Side-chain swaps in a nanobody against a Brassica ubiquitin-fold protein

The target was a membrane-anchored ubiquitin-fold protein from Brassica.

Target sequence: MGSEDWIELKFRLADGTDIGPSKYSPSMTVSSLKEKIISQWPKDSEYIPLSVNDVKLITAGKILDNNRTLAESRLPVGVISTVHLLFPPPTSHKKSEELQVDPPIKNRCLCTIL

Starting nanobody, numbered sequentially along the chain: QVQLQESGGGLVQPGGSLRLSCAASGSISSLNTMGWYRQAPGKQREPVAISTADGSTWYAEPVKGRFTISRDNAQNKVYLQMNSLKPEDTAVYYCWLWDDAGDTDSWGQGTQVTVSS

Structure prediction before any mutation:
């Protein structure tokens, strides 16, 4: 088998922002993809996915099944596919966070997200 | 572009029921996803229920067992049956559609649901 064909995905968050695109192996499972997303998530982000079970990936009219590969999920090679990424909002909103309510959750993120 | 029209919001007592409806019009592929988000005052907008074109559904934990999403694929409509409503369900509910083919998210104007005794 020659060079691997890559599946290129960008992830769309609930607020409409996109992460990526990045290239992934067609033989990668959806659960491994979720693990990779979580491991690469910016640690200073306002929203941090906690586990594979918290993450849902939606594209091509379906919710991707953890046990299938990206190829088995029929994600195309050679184009960038948008995948909606859903996870629960953070539930730990303690006073020690010193956050204000006027912005959605974290007022710092308004200035310098990109 | 796609237009979304919500209806069915209102004021209801705790334990009551409401049924939200949303009709999508415009150029929409068969691989779309529809659903409902909500935003309570002072809180972040959050997903509530999602229905994919292949018939899969997803529910946020606070609403599982109380809310039921359904859709009419032929008419591109989505419904949210909300039973056993609680004061914490008070929010503006937004219809959402994502057309995968056009990579386009569409949002309704929102419909207010208020659960108050």
């Amino acid at each position: 088998m020659g060079s691997e064909d890559w599946i290129e995905l960008k992830f769309r968050l609930a607020d409409g922002t996109d992460i990526g695109p990045s290239k992934y192996s067609p033989s990668m499972t959806v659960s491994s993809l979720k693990e990779k997303i979580i491991s690469q998530w910016p640690k200073d982000s306002e929203y941090i996915p906690l586990s594979v079970n918290d993450v849902k990936l939606i594209t091509a009219g379906k919710i991707l099944d953890n046990n299938r590969t990206l190829a088995e999920s029929r994600l195309p090679v050679g184009v960038i596919s948008t995948v909606h990424l859903l996870f629960p909002p953070p539930t730990s909103h303690k006073k020690s966070e010193e956050l204000q309510v006027d912005p959605p959750i974290k007022n710092r993120c308004l200035c310098t997200i990109l | 572009q796609v237009q979304l029209q919500e209806s069915g919001g209102g004021l209801v007592q705790p334990g009551g029921s409401l049924r939200l409806s949303c009709a999508a019009s415009g150029s929409i592929s068969s691989l779309n996803t529809m659903g409902w988000y909500r935003q309570a005052p002072g809180k972040q907008r959050e997903p509530v229920a999602i229905s994919t074109a292949d018939g899969s559904t997803w529910y946020a934990e606070p609403v599982k067992g109380r809310f039921t999403i359904s859709r009419d694929n032929a008419q591109n409509k989505v419904y949210l049956q909300m039973n056993s409503l609680k004061p914490e369900d008070t929010a503006v509910y937004y219809c959402w559609l994502w057309d995968d083919a056009g990579d386009t998210d569409s949002w309704g104007q929102g419909t207010q649901v208020t659960v108050s005794s």

All structures and binding changes described here were computed predictions, with nothing measured in the laboratory.

The first mutant carried L31F in CDR1 and D54E in CDR2. The pair was predicted to hurt binding, so the starting design remained the parent, the best design so far. L31 had grazed target A60 and G61, whereas F31 found no stable partner. E54 kept the backbone hydrogen bond to target G61 and the packing against K62, but neighbouring A53 lost its own bond to G61, and T52 gained one. Neither swap could be blamed individually.

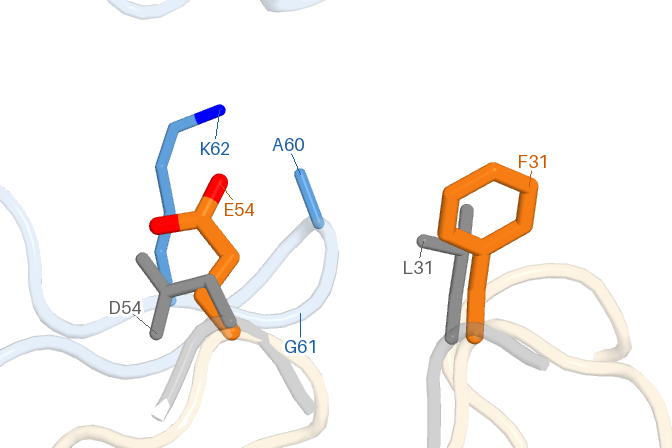
L31F and D54E near target A60, G61 and K62, with old side chains gray, new ones orange and target residues blue. Throughout, dashed lines are the polar contacts of just the one model drawn; the text counts only contacts that most of the models share.

I50L, in CDR2, was computed to be about equivalent to the parent and was not kept. I50 had rested against target I58 and L86, while leucine reached only L86. This hydrophobic patch apparently tolerated a differently branched side chain of the same size.

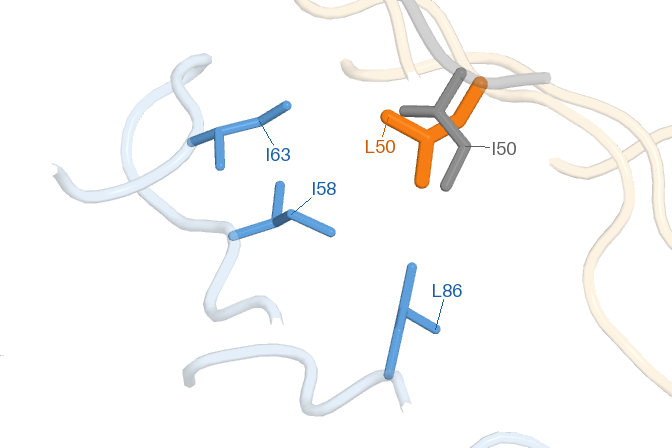
I50L beside target I58, I63 and L86.

The mutant combining T52S in CDR2 with D105S in CDR3 was expected to bind about as strongly as the parent, which stayed in place. S52 still touched target G61 and K62 but no longer I63. S105 gave up a salt bridge to target R12 and a hydrogen bond to H84, and binder D103 lost its bridges to K10 and R12. New packing by binder P47, I50 and W58, on target P88, I63 and L86 respectively, may have compensated.

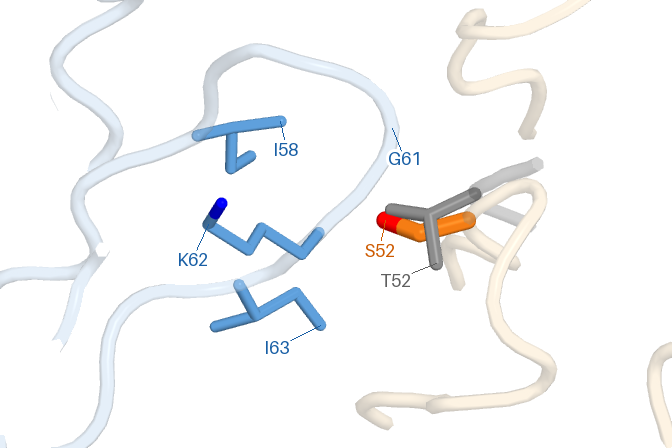
T52S among target I58, G61, K62 and I63.

D100S, in CDR3, seemed not to matter for predicted binding and was set aside. Aspartate had formed hydrogen bonds with target T59 and the backbone of A60. Serine kept only the second, suggesting that neither the T59 bond nor the negative charge was essential.

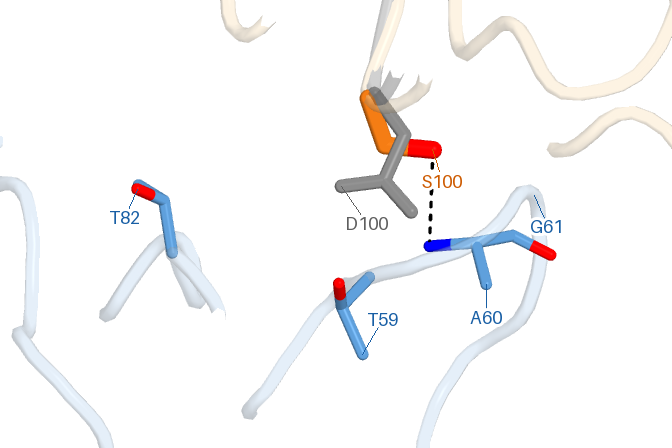
D100S near target T59, A60, G61 and T82.

Two CDR3 swaps, D100Y and D103A, together gave a worse prediction than the parent. Y100 leaned on target A60 without either of aspartate's hydrogen bonds. D103 had bridged to target K10 and R12 and hydrogen-bonded to T82, but alanine only brushed R12. Binder D105 also lost its bond to target H84. The combined loss of polar contacts was a plausible cause.

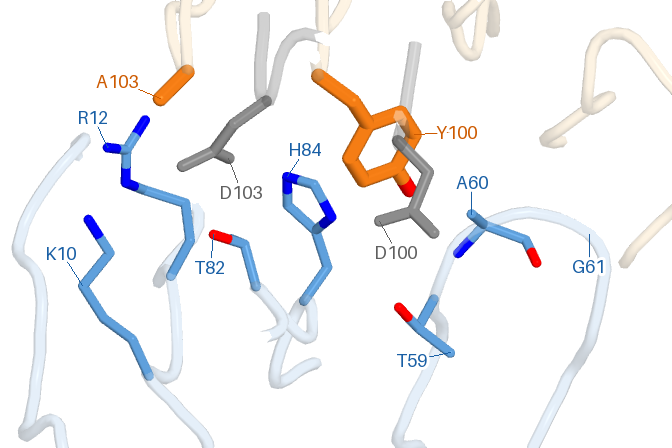
D100Y and D103A facing target K10, R12, T59, A60, G61, T82 and H84.

The S56I mutant, altered in CDR2, was predicted to bind less strongly. Serine had sat against target I63, and isoleucine hardly reached it. A hydrophobic partner might seem ideal for I63, but added hydrophobicity is of little use if the side chain cannot settle against its neighbour.

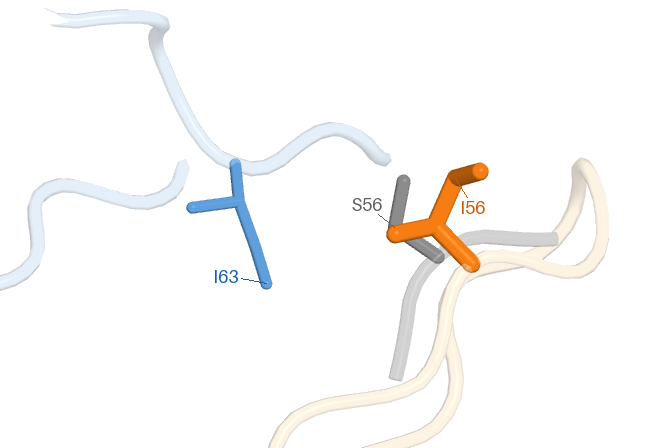
S56I next to target I63.

L31H with D54M made little apparent difference to modelled binding, and the parent was retained. H31 had no lasting contact with the target. M54 packed on target G61 in place of aspartate's backbone bond and K62 contact, and the G61 hydrogen bond again passed from binder A53 to T52. Since these rearrangements resembled those of the first mutant, the contacts did not explain the different outcomes.

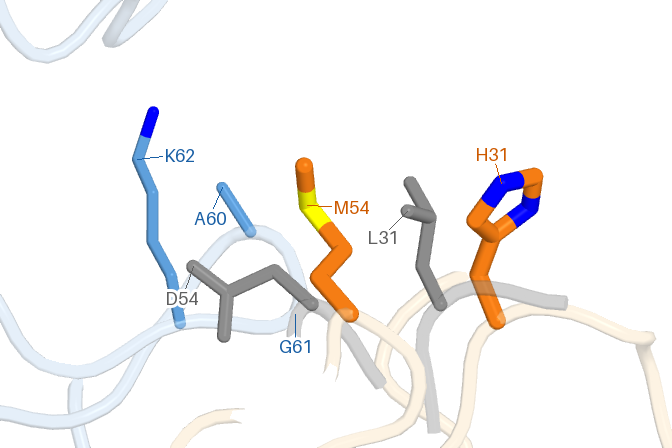
L31H and D54M near target A60, G61 and K62.

The CDR2 pair D54R and W58Q was computed to be far worse than the parent, and no reliable binding arrangement emerged. In the parent, D54 lay against target K62 and W58 against K56. Arginine could have been repelled by the lysine, and glutamine lacks the broad ring on which a lysine chain can rest, but both explanations remained conjecture.

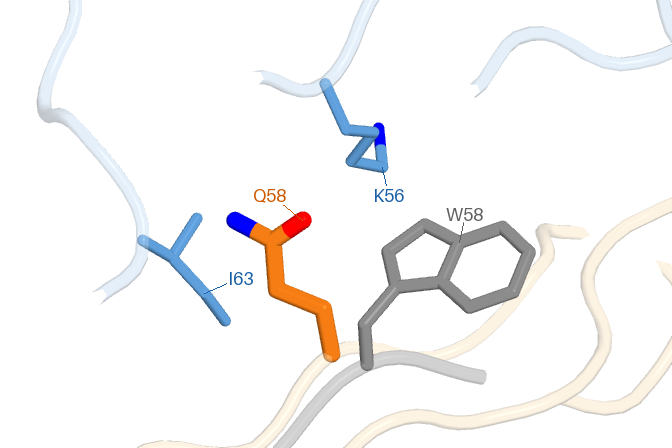
W58Q with target K56 and I63.

The mutant with W98E and D103L, both in CDR3, was expected to bind less strongly. W98 had spanned target I58, T59, T82 and H84. Glutamate retained only H84 from that set, although it added a hydrogen bond to the A60 backbone. L103 made no steady contact where aspartate had engaged target K10, R12 and T82. Either the lost aromatic surface or the lost charge pairing could have contributed.

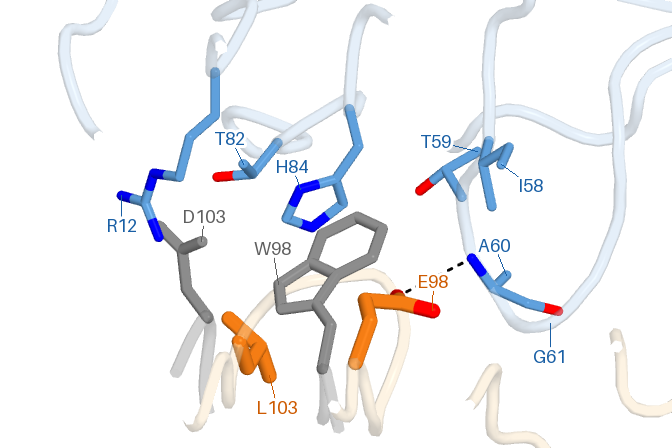
W98E and D103L facing target R12, I58, T59, A60, G61, T82 and H84.

L31I in CDR1 and A53S in CDR2 were together predicted to help binding, and this mutant became the parent. I31 packed against target A60, which leucine had only skimmed. S53 preserved the backbone hydrogen bond to target G61 while losing alanine's packing there. The nanobody shifted, bringing its W58 onto target L86. A closer fit around A60 may have helped, but the two swaps were not tested separately.

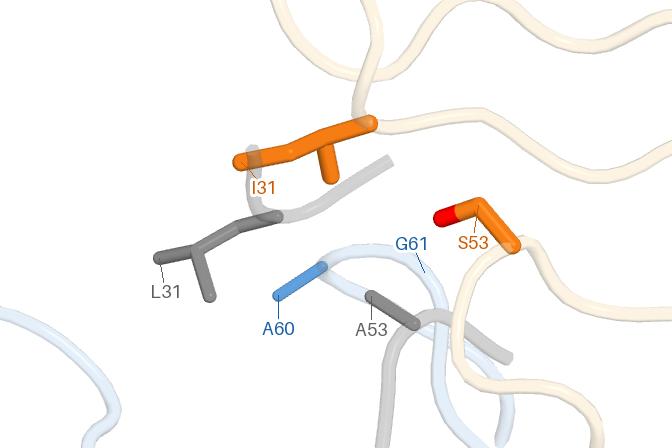
L31I and A53S beside target A60 and G61.

D100Y and D105Q, in CDR3, came out worse than this parent in the prediction. Y100 packed on target T59 and A60 but forfeited the hydrogen bond to the A60 backbone. Q105 kept the bond to target H84 without the R12 salt bridge. As the binder moved, its D103 also lost the bridge to target K10, and its W58 left L86. As in the earlier Y100 mutant, extra ring packing apparently did not repay the polar losses.

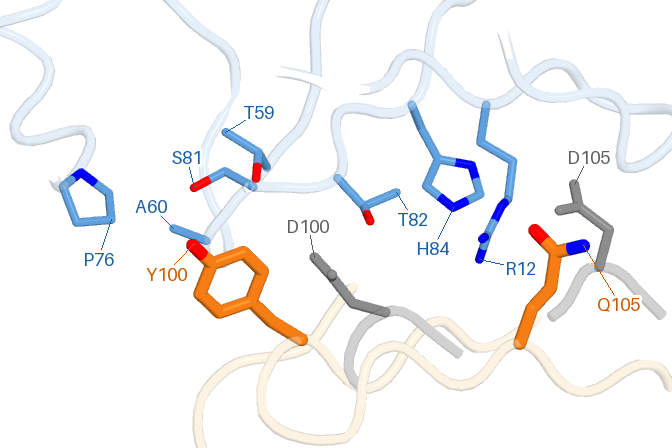
D100Y and D105Q near target R12, T59, A60, P76, S81, T82 and H84.

The S53R mutant, changed in CDR2, was modelled as a weaker binder. Arginine kept the backbone bond to target G61 and even added packing on it, so the contacts offered no explanation. A long, positive side chain may have been unwelcome close to target K62.

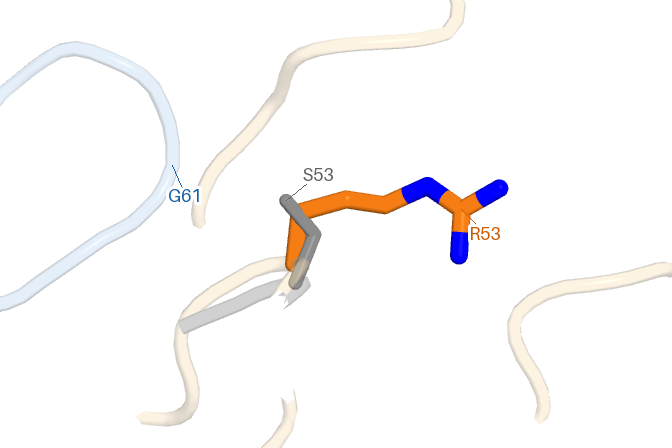
S53R beside target G61.

D100E, in CDR3, appeared to help predicted binding and was carried forward into a new parent. Aspartate had touched target A60 and bonded to its backbone. With a shift in the binder's position, glutamate packed on both T59 and A60 and bonded to the backbones of A60 and G61. Its additional methylene probably let the carboxylate reach further along this target loop, an advantage that serine and tyrosine had not offered.

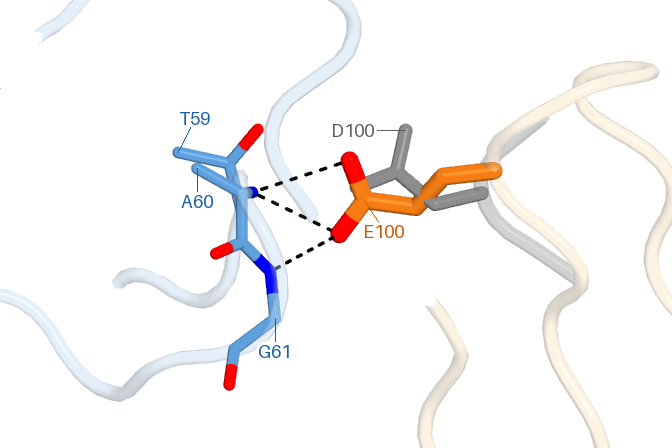
D100E against target T59, A60 and G61.

T52D in CDR2 with E100F in CDR3 was computed to be far worse than the parent, and the complex could not be modelled with confidence. T52 had fitted against target G61 and K62, where a charged group might be costly to bury. Phenylalanine could not reproduce the side-chain hydrogen bonding of E100. Either swap might have been responsible.

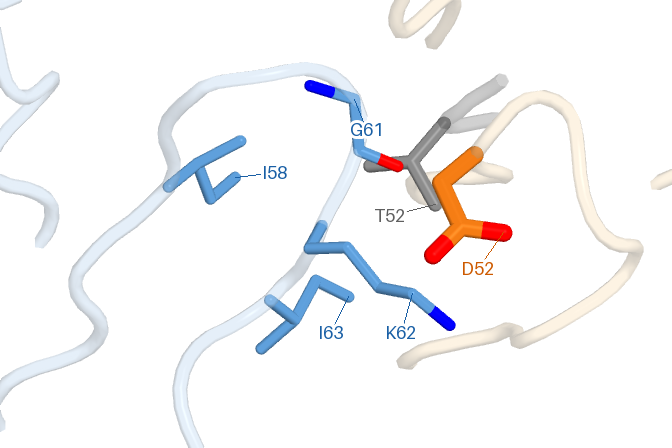
T52D among target I58, G61, K62 and I63.

The mutant carrying S56A in CDR2 and D105G in CDR3 was predicted to bind less strongly. A56 scarcely touched target I63, and G105 lost both the R12 salt bridge and the H84 hydrogen bond. The binder shifted, and its W98 left target I58 and T59 while gaining R12. Because an earlier mutant had tolerated losing the D105 bonds, the changed seating of W98 or the weaker I63 contact may have mattered too.

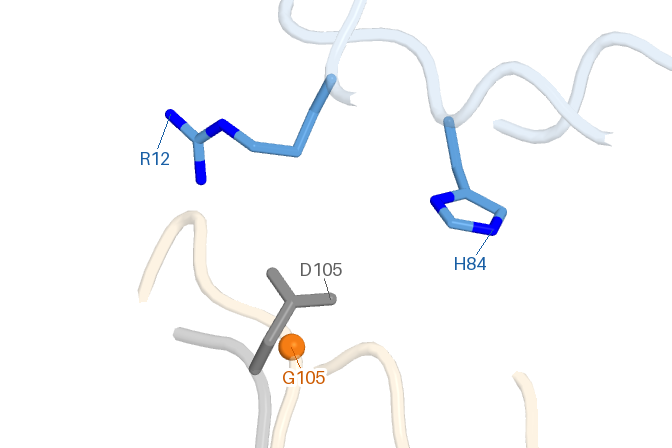
D105G near target R12 and H84.

T33A, in CDR1, seemed to hurt modelled binding. Threonine had packed against target I58, which the shorter alanine barely reached. The effects spread: binder I31 left target A60, and E100 lost its T59 packing and A60 hydrogen bond, although N32 gained a bond to the G61 backbone. T33 therefore probably helped to position the surrounding loops as well as covering I58.

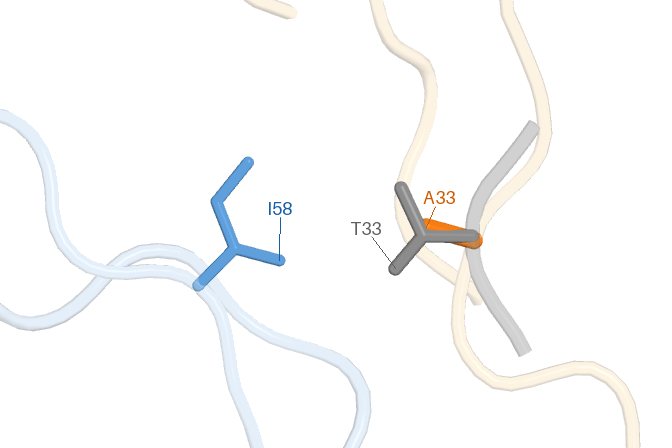
T33A beside target I58.

W58F, in CDR2, was computed to be roughly equivalent to the parent and was not adopted. Phenylalanine preserved tryptophan's packing on target K56 and also touched L86. The smaller aromatic ring apparently sufficed.

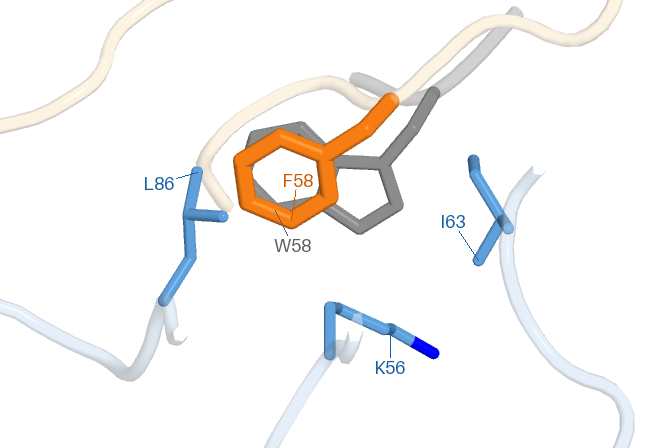
W58F near target K56, I63 and L86.

The mutant with D54E in CDR2 and W98Q in CDR3 was expected to bind far less strongly. E54 kept the backbone bond to target G61 and the K62 contact, but no longer packed on G61. Q98 touched and hydrogen-bonded to target H84, abandoning I58, T59 and T82. The binder moved, its S53 losing the bond to G61 and its E100 the contact with T59. Removal of the indole was a likely contributor, although D54E had also appeared in an earlier mutant with weaker predicted binding.

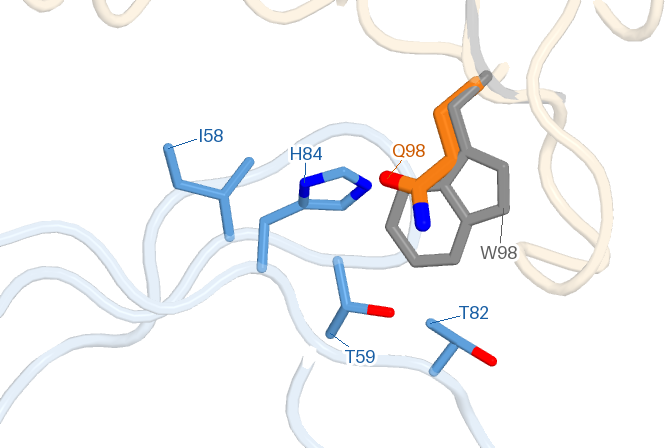
W98Q with target I58, T59, T82 and H84, showing the old binder superimposed on the new pose.

The best design overall carried L31I, A53S and D100E. Its predicted binding was far better than that of the starting nanobody, and its interface was modelled with moderate confidence.

Final sequence: QVQLQESGGGLVQPGGSLRLSCAASGSISSINTMGWYRQAPGKQREPVAISTSDGSTWYAEPVKGRFTISRDNAQNKVYLQMNSLKPEDTAVYYCWLWDEAGDTDSWGQGTQVTVSS

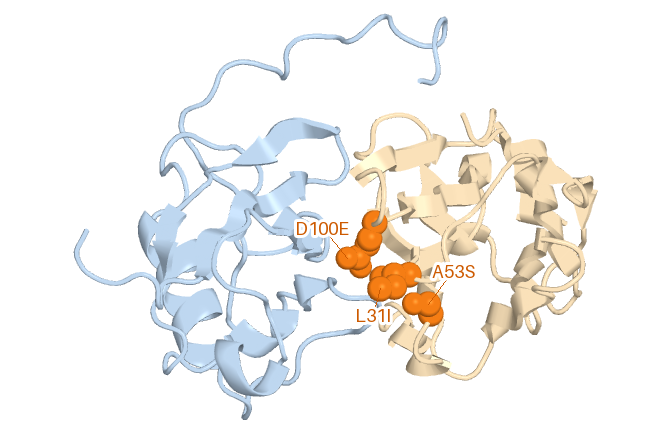
The whole final complex, with the target pale blue, the binder pale orange and side chains that differ from the start as orange spheres.

The predictions favored a binder that closely followed the target loop from T59 to I63. Glutamate at binder position 100 reached the backbone of target A60 and G61, while positions 53 and 54 held G61 through their own backbones. Isoleucine at 31 was favored together with serine at 53, and threonine at 52 and serine at 56 completed the fit against the loop. Beside it, target I58, T82, H84 and L86 were best covered by tryptophan at binder position 98, threonine at 33 and isoleucine or leucine at 50. Target K56 accepted either tryptophan or phenylalanine at 58. Aspartates at binder positions 103 and 105 complemented target K10 and R12, although one mutant lost those salt bridges without a clear penalty.

The clearest swaps to avoid, each predicted to weaken binding on its own, were alanine at 33, arginine at 53 and isoleucine at 56. The predictions also disfavored polar replacements for W98, aromatic rings at 100, nonpolar residues at 103, aspartate at 52, glutamate at 54, and arginine at 54 with glutamine at 58, though that evidence came only from paired swaps. Overall, they favored keeping the aromatic contacts and making small adjustments to side-chain shape and reach around target A60 and G61.